# Swaps in a nanobody designed against a YlxR domain-containing protein

The target is a YlxR domain-containing protein from Mycoplasmatota.

Target sequence: MNEKNKIPYTRKCIITNEIVNHELLIRFDYNKSKNEVNLDLDRTLKGRGCYMLLNVENWTKAKKTKALNRAFRTNVSKETYDKIDKIIQEVLNEQEKYKN

Starting nanobody, numbered sequentially along its chain: QVQLVESGGGLVQAGGTLKLSCAASGSISRIALVAWYRQAPGKQRELVASILGPGMASYADSVKGRFTISKDNAENTLYLRMNSLKPEDTAVYYCKARDYSENDSAKYWGQGTQVTVSS

Predicted complex (target, then binder):
């Protein structure tokens, strides 16, 4: 029987190094041909991925240590980090129960 | 302009099941449908469930184990399956979506769909 609901793939969180179900992680995408790194919230981008458990501590550390640079083995600009940061802050803010 | 349309509400007896849908349409750049809220008469709107991505769903304690949020990115639709419904689940249910563009994100609310659970 060809089941589409096999055990989900695991991925490593680039900050904690925990290997967990990829569904628990946010995805960052690297498009090598355009040399572009983007946050991939809806899992639609086709480049190389890296993954992180999303919380304030992990993202703060990712920015401070340039974790995307290491994961993709490329220079990721401050402008790119700032653009991703803006989106991540809004996502984290949305999940607080007393904010709408 | 983004338009959100909820459907699937109605009257159901306690213990019953409903599935709510929220479809997004209009001028969409990078929209994410992220949450279901509800508001009972005389109460504040409260978060019921949210979803960021596969496996990253969270739920209010009052609905854990009974409600399931999911989304279909291909159809740009957010779902809430509600099992084992109780009279206290009676409320107007709203979906909330965010559009992530270069000009800051915008928040959108649907008009709501009534869920009434009779004992």
């Amino acid at each position: 029987m060809n089941e589409k609901n096999k055990i989900p793939y695991t991925r490593k969180c680039i900050i904690t190094n925990e290997i967990v179900n990829h569904e628990l992680l946010i995805r960052f995408d690297y498009n090598k041909s355009k040399n572009e790194v983007n946050l991939d919230l809806d899992r639609t981008l086709k480049g190389r991925g890296c993954y992180m458990l999303l919380n304030v501590e992990n993202w703060t550390k990712a920015k401070k240590t340039k974790a995307l640079n290491r994961a993709f083995r490329t220079n990721v600009s401050k402008e790119t980090y700032d653009k991703i940061d803006k989106i991540i802050q809004e996502v984290l803010n949305e999940q607080e129960k007393y904010k709408n | 302009q983004v338009q959100l349309v909820e459907s699937g509400g109605g009257l159901v007896q306690a213990g019953g099941t409903l599935k709510l849908s929220c479809a997004a349409s209009g001028s969409i750049s990078r929209i994410a449908l992220v949450a279901w809220y509800r508001q009972a008469p005389g109460k504040q709107r409260e978060l019921v469930a949210s979803i960021l991505g596969p496996g990253m769903a969270s739920y209010a304690d009052s609905v854990k184990g009974r409600f399931t949020i999911s989304k279909d990115n291909a159809e740009n639709t957010l779902y809430l399956r509600m099992n084992s419904l109780k009279p206290e689940d009676t409320a107007v249910y709203y979906c909330k979506a965010r559009d992530y563009s270069e000009n800051d994100s915008a928040k959108y609310w649907g008009q709501g769909t009534q869920v009434t659970v009779s004992s």

All structures and effects here come from prediction, not measurement, and real binding may differ.

## 1. Position 102

Swapping the binder's Glu102 to Thr in CDR3 leaves predicted affinity about the same, and the starting design remains the running best. The glutamate has no consistent partner, and in a shifted pose the threonine only grazes target Lys83, so little is lost or gained.

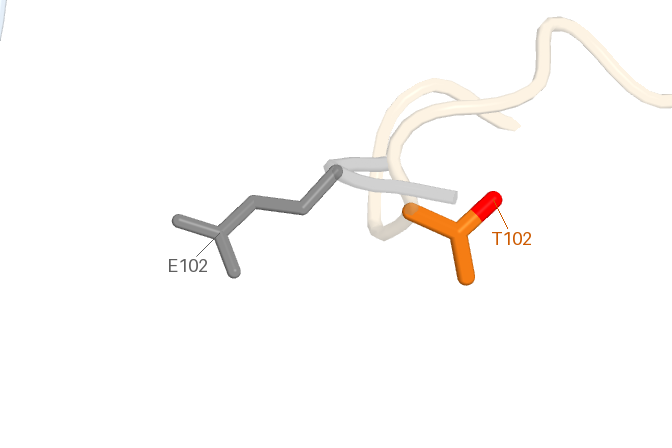
Glu102 to Thr, with the old binder overlaid on the new pose and no target residue near enough to draw; close-ups show old side chains gray, new ones orange and target residues blue. In every panel, a dashed line is a polar contact in that particular model; the text goes by what most predictions agree on, which may be fewer bonds.

## 2. Positions 56, 57 and 102

Met56 to Ile and Ala57 to Ile in CDR2, together with Glu102 to Thr, are predicted to strengthen binding, and this mutant becomes the running best. Met56 lies against target Leu24 and Ile26, whereas the branched, equally nonpolar Ile56 meets Leu24 and Leu25. Position 57 makes no lasting contact either way, and Thr102 again brushes target Lys83. The pose moves, and framework Tyr37 gains a hydrogen bond to target Glu94.

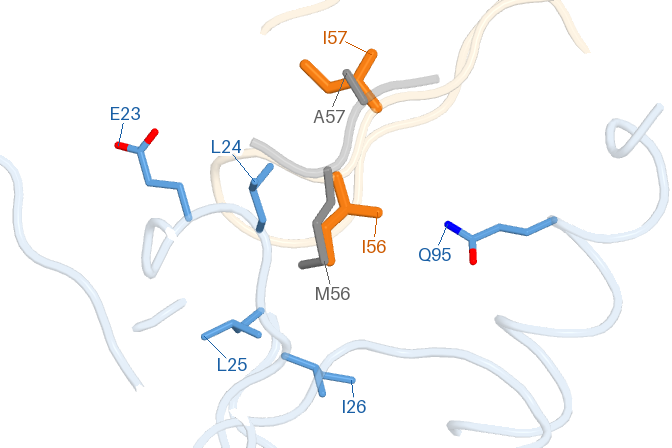
Met56 to Ile and Ala57 to Ile, with target Leu24, Leu25 and Ile26.

## 3. Position 56

Returning Ile56 to Met is predicted to be harmful. Isoleucine rests on target Leu24 and Leu25, but with methionine the binder has no reliable placement. This isolates a contribution from Ile56 in the current background, perhaps because its compact, less flexible side chain fits the leucines better.

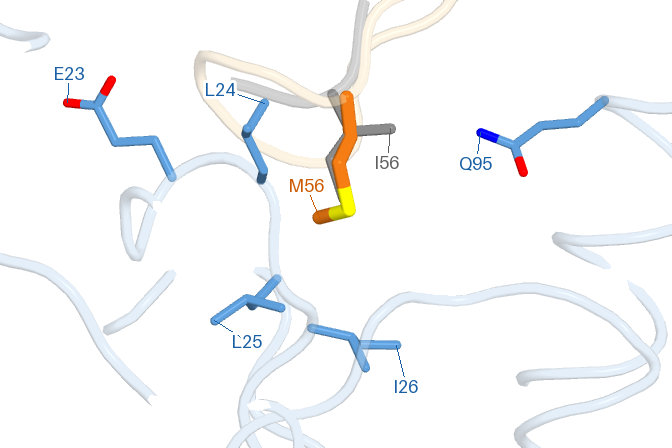
Ile56 to Met, with target Leu24, Leu25 and Ile26.

## 4. Positions 52 and 100

With Leu52 to Val in CDR2 and Tyr100 to Val in CDR3, the mutant is predicted to bind more weakly. Leu52 covers target Leu41 and Val91, while Tyr100 covers Leu41 and Ile87. The mutant's pose is uncertain. Two shorter side chains may leave this hydrophobic patch underfilled, though their effects cannot be separated.

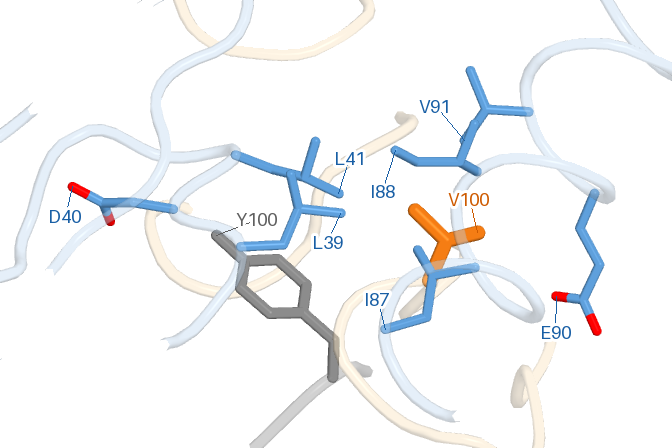
Tyr100 to Val, overlaid on the earlier design's pose, with target Leu41, Ile87 and Val91.

## 5. Positions 30 and 100

Predicted affinity decreases with Arg30 to Gln in CDR1 and Tyr100 to Trp. In the running best, Arg30 leans on target Leu45, and Tyr100 on Leu41 and Ile87. No convincing complex emerges for the mutant. Tryptophan's larger ring may not fit, but the loss of arginine could also matter.

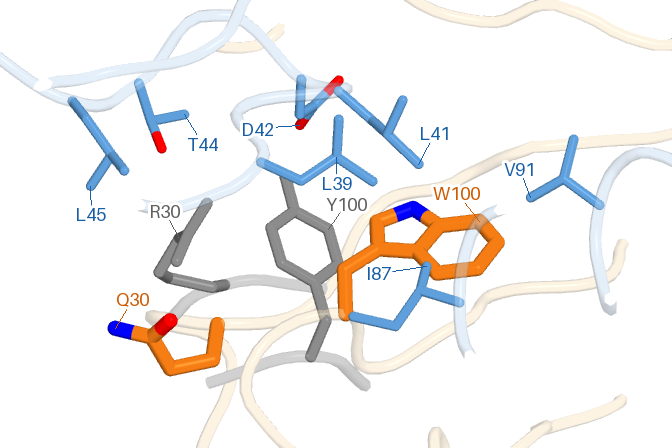
Tyr100 to Trp and Arg30 to Gln, with target Leu41, Leu45 and Ile87.

## 6. Position 52

Leu52 to Pro is predicted to weaken binding. Proline gives up target Leu41 and Val91 and sits against Glu94 in an altered pose. The binder's Pro54 slides from target Glu23 and Arg43 to Leu25 and Ile26, and Ile56 reaches Gln95, but Tyr37 loses its hydrogen bond. Proline probably lacks the reach to bury the hydrophobic patch and may also distort CDR2.

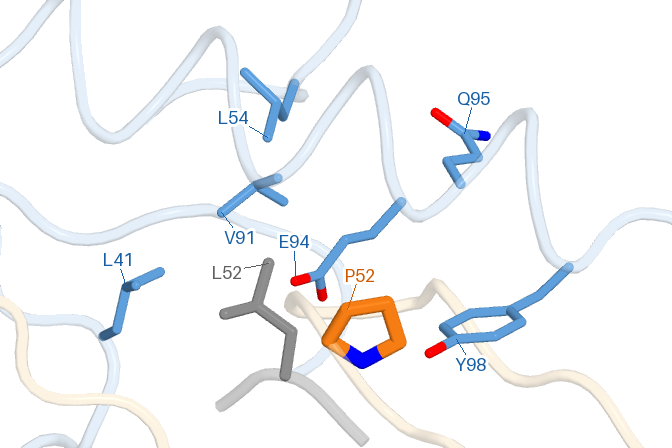
Leu52 to Pro, with target Leu41, Val91 and Glu94.

## 7. Positions 35 and 56

A mutant combining Ala35 to Val in CDR1 with Ile56 to Tyr is far inferior by the score. Ala35 has no regular target contact, Ile56 lies on target Leu24 and Leu25, and the mutant cannot be placed with confidence. Tyrosine may be too bulky for that surface, or valine may crowd the binder's own structure.

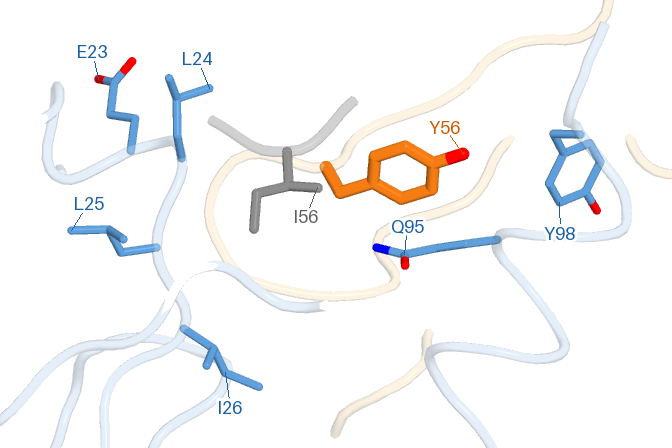
Ile56 to Tyr, with target Leu24, Leu25 and Ile26.

## 8. Positions 32 and 98

Predicted affinity increases with Ala32 to Ser in CDR1 and Arg98 to Ile in CDR3, giving a new running best. Ser32 keeps alanine's contact with target Leu41. Ile98 replaces salt bridges to target Glu90 and Glu94 with packing against Glu94. As the pose adjusts, Lys96 also presses on Glu94 and Tyr100 spreads onto Glu90 and Val91, while Leu47 leaves target Tyr98 and Gly55 loses a backbone hydrogen bond to Glu23. Closer packing may outweigh the salt bridges, which are often worth little when exposed to water, but neither swap is tested alone.

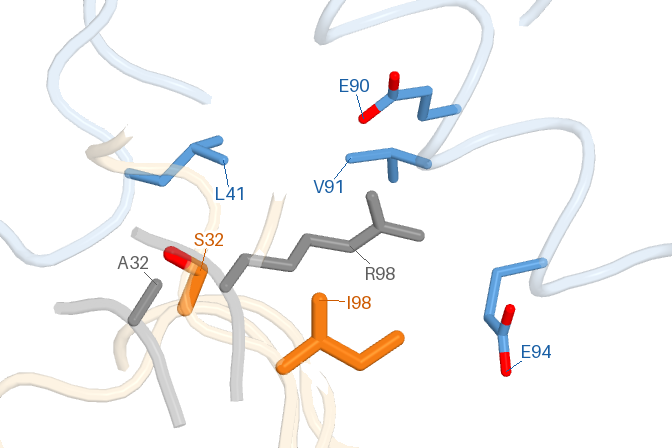
Arg98 to Ile and Ala32 to Ser, with target Leu41, Glu90 and Glu94.

## 9. Positions 29 and 98

Ser29 to Thr in CDR1, paired with Ile98 to Leu, is predicted to be very harmful. Position 29 skims target Asp42 before and after, but Leu98 fails to hold isoleucine's contact with target Glu94. That points tentatively to side-chain shape at 98, since the two isomers differ in where they branch.

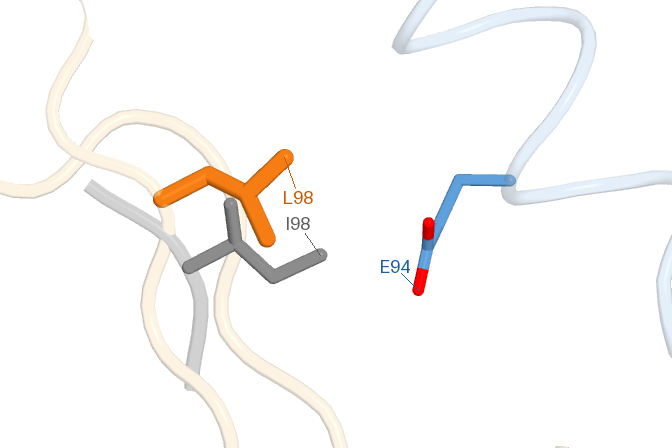
Ile98 to Leu, with target Glu94.

## 10. Positions 32, 58 and 96

Ser32 to Thr, Ser58 to Thr in CDR2 and Lys96 to Gln in CDR3 sharply reduce predicted affinity. Thr32 still meets target Leu41, while Thr58 loses serine's faint touch on Gln95. Gln96 offers target Glu94 only a hydrogen bond, where lysine both packs and pairs charges. The binder's Tyr37, Leu52 and Pro54 also lose contacts. The missing charge is a plausible cause, though not an isolated one.

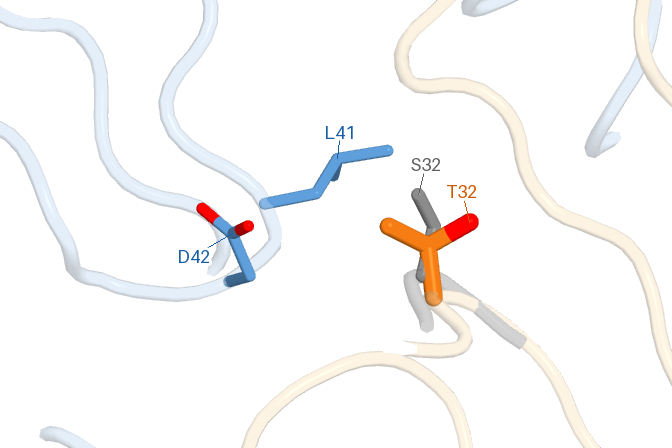
Ser32 to Thr, with target Leu41 and Asp42.

## 11. Positions 30 and 56

The mutant carrying Arg30 to Asn and Ile56 to Gly is predicted to bind much more weakly. Its pose is unresolved. Arg30 now hardly reaches target Asp42, whereas Ile56 covers Leu24 and Leu25, so removing that side chain and loosening the loop with glycine is the likelier cause.

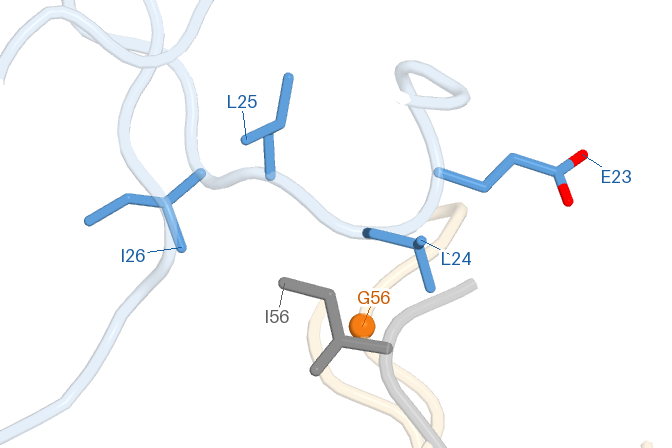
Ile56 to Gly, with target Leu24, Leu25 and Ile26.

## 12. Position 58

On its own, Ser58 to Val is predicted to weaken binding greatly. Serine only brushes target Gln95, yet the valine mutant has no dependable pose. So slight a contact does not explain the loss in this background.

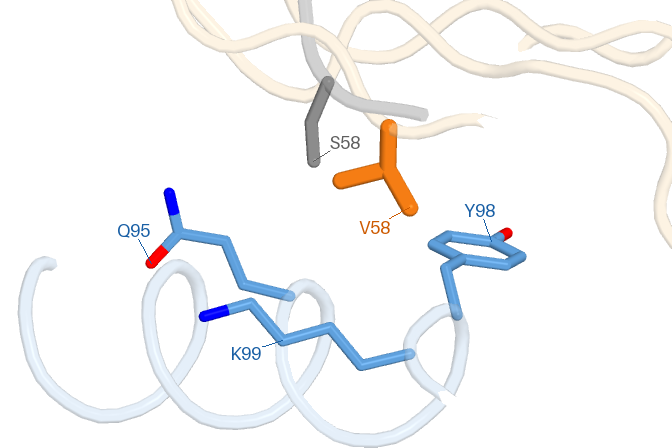
Ser58 to Val, with target Gln95, Tyr98 and Lys99.

## 13. Position 99

Asp99 to Arg in CDR3 is predicted to be helpful and joins the running best. Neither side chain holds a target contact, so the contacts offer no explanation. The charge reversal might act indirectly, through loop shape or attraction to nearby acidic target residues.

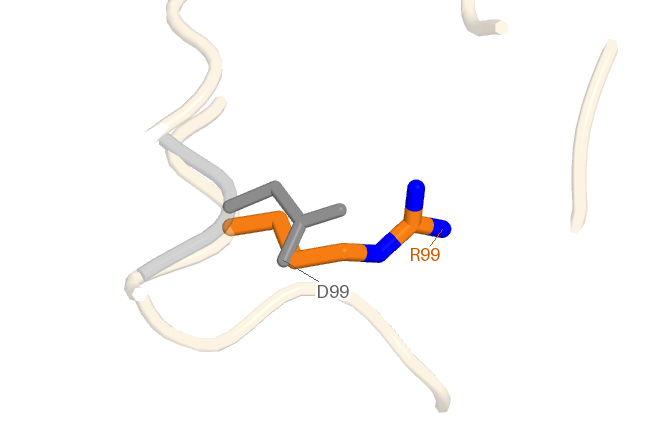
Asp99 to Arg, with no target residue near enough to draw.

## 14. Positions 29 and 52

Predicted affinity falls steeply with Ser29 to Val and Leu52 to Phe. Ser29 is marginal beside target Asp42, while Leu52 fits against Leu41 and Val91. The mutant finds no credible pose. A rigid aromatic ring may fit poorly where leucine does well, although Val29 could share the blame.

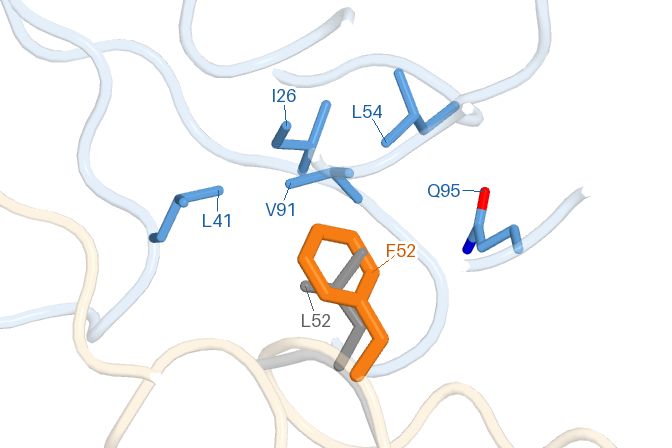
Leu52 to Phe, with target Leu41 and Val91.

## 15. Positions 33, 98 and 102

Together, Leu33 to Ile in CDR1, Ile98 to Tyr and Thr102 to Ser are predicted to be very harmful. Ile33 loses leucine's light touch on target Glu94 and Gln95. In a shifted pose, the binder's Tyr98 leaves Glu94 for target Ile87 and Glu90, hydrogen bonding to the latter. Ser102 exchanges packing on target Lys83 and Ile87 for backbone hydrogen bonds with Asn38 and Lys83. These and other new contacts apparently cannot repay the loss of the Lys96 salt bridge, Leu52's contact with target Leu41 and Tyr100's with Ile87.

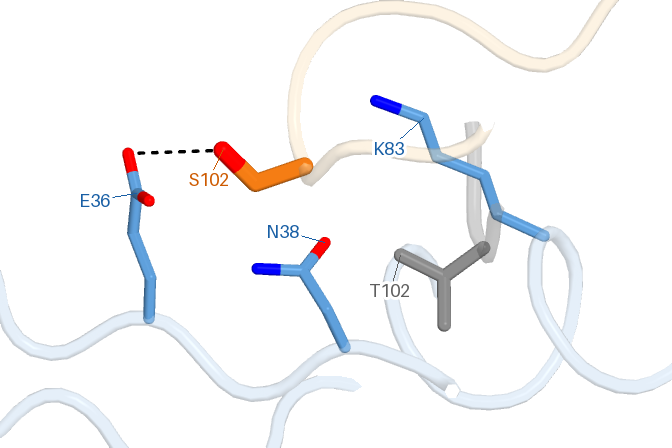
Thr102 to Ser, with the old binder overlaid on the new pose, beside target Asn38 and Lys83.

## 16. Positions 50 and 100

Ser50 to Thr in CDR2 with Tyr100 to Asn is inferior by the score. Position 50 stays at the fringe of target Gln95. Tyr100 spans target Leu41, Ile87, Glu90 and Val91, but asparagine keeps only Ile87 and adds a hydrogen bond to the Leu39 backbone. The binder repositions, gaining a salt bridge from Lys71 to target Asp42 while Ile98 and Ser105 lose their partners. A small amide seems a poor substitute for the ring's broad surface.

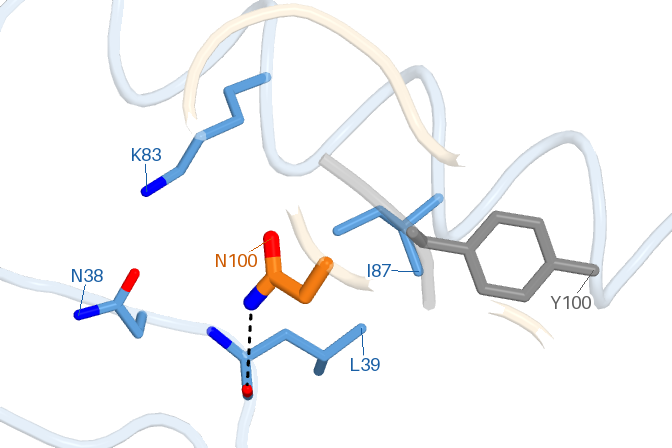
Tyr100 to Asn, with the old binder overlaid on the new pose, beside target Leu39 and Ile87.

## 17. Positions 30 and 58

Combining Arg30 to Ser with Ser58 to Val gives a mutant predicted to bind more tightly, and it becomes the running best. Ser30, like arginine, only skims target Asp42. Val58 rests on target Gln95, where serine has by now no stable contact. Leu33 settles onto target Glu94 and Gln95, and Asn103 gains a backbone hydrogen bond with Lys86. The same valine scores far lower in mutant 12, so its effect appears to depend on Ser30, Arg99 or both.

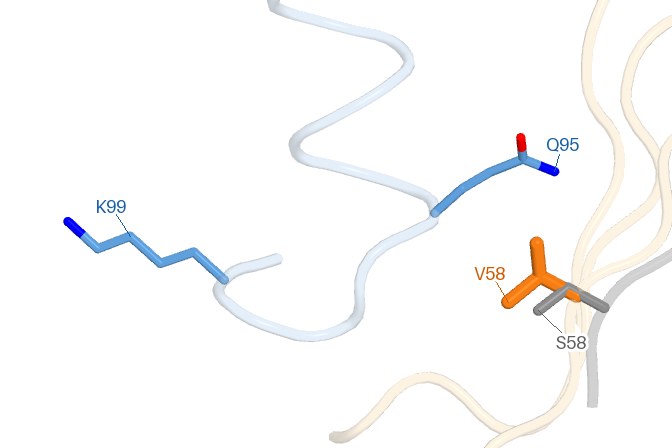
Ser58 to Val, with target Gln95 and Lys99.

## 18. Positions 100 and 103

Tyr100 to Gln and Asn103 to Gln in CDR3 are predicted to weaken binding greatly. Gln100 touches target Leu41 and hydrogen bonds to its backbone, but abandons Ile87, Glu90 and Val91. Gln103 loses the bond with target Lys86 and merely grazes Lys83. The pose shifts, bringing Lys71 and Asn73 to target Asp42 and taking Leu33 and Ile98 off Glu94. Again, polar contacts seem unable to replace the tyrosine's packing.

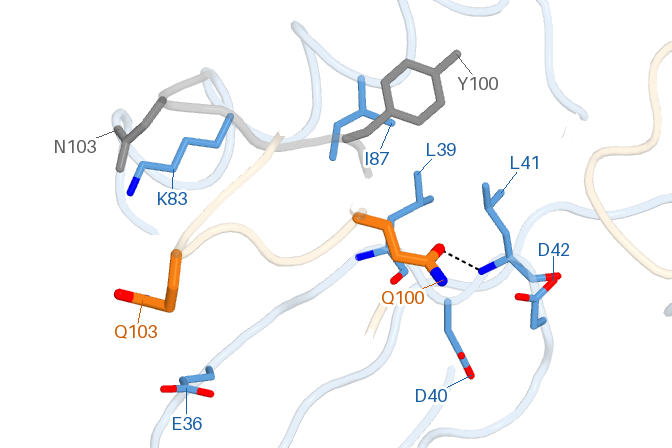
Tyr100 to Gln and Asn103 to Gln, with the old binder overlaid on the new pose, beside target Leu41, Lys83 and Ile87.

## 19. Positions 51 and 52

Ile51 to Leu with Leu52 to Tyr in CDR2 brings a large decrease in predicted affinity. Ile51 scarcely meets target Gln95, Leu52 covers Leu41 and Val91, and the mutant's placement is unreliable. As with phenylalanine, a ring at 52 may be too large, though the neighboring swap could contribute.

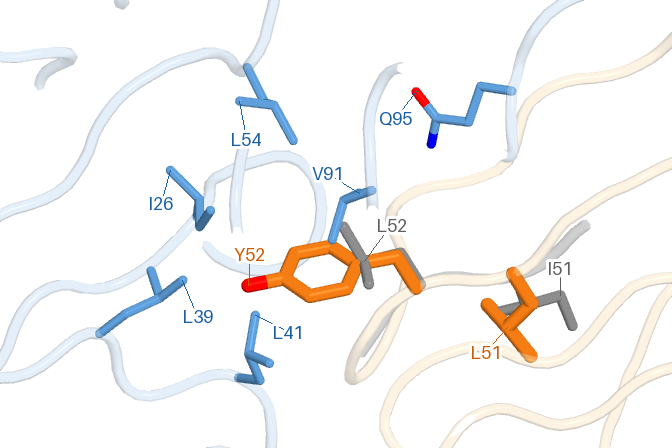
Leu52 to Tyr and Ile51 to Leu, with target Leu41, Val91 and Gln95.

## What the predictions favor for this target

Mutant 17 is the best overall, with a confidently modelled interface and a much higher predicted affinity than the start. It carries Ser30, Ser32, Ile56, Ile57, Val58, Ile98, Arg99 and Thr102.

Final sequence: QVQLVESGGGLVQAGGTLKLSCAASGSISSISLVAWYRQAPGKQRELVASILGPGIIVYADSVKGRFTISKDNAENTLYLRMNSLKPEDTAVYYCKAIRYSTNDSAKYWGQGTQVTVSS

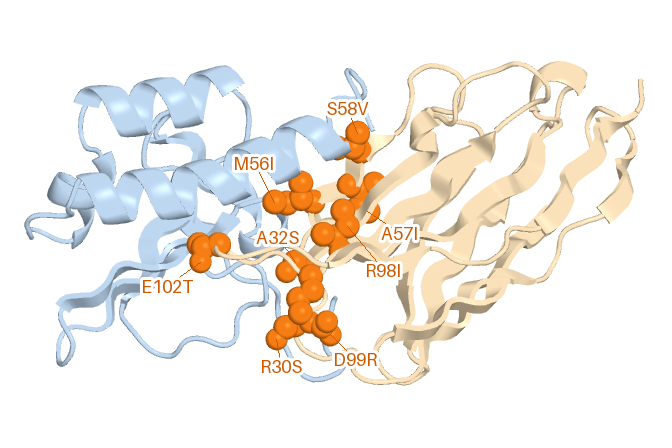
The final complex, with the target pale blue, the binder pale orange and side chains that differ from the start as orange spheres.

The predictions favor closely fitted cover for two hydrophobic patches. The binder's Leu52 and Tyr100 share the one formed by target Leu41, Ile87 and Val91, with Ser32 and Thr102 at its edges. Ile56 covers target Leu24 to Ile26, beside Pro54 and Gly55 at target Glu23. Every mutant that replaces Leu52, Ile56 or Tyr100 scores lower, though most carry other swaps too.

Along the target's C-terminal helix, the predictions favor packing combined with a few polar links. Target Glu94 takes a salt bridge from Lys96, a hydrogen bond from Tyr37, and nonpolar contact from Leu33 and Ile98. Target Gln95 hydrogen bonds to Ser50 and lies against Leu33, Leu47 and Val58, while target Lys86 and Glu90 hydrogen bond with the binder's residues 102, 103 and 105. Arg99 helps without a steady contact, and Val58 is favored only alongside Ser30 and Arg99.

The results argue against rings or shorter side chains at 52, departures from isoleucine at 56 and 98, and losing the positive charge at 96. They also argue against trading the broad packing of Tyr100 for new hydrogen bonds.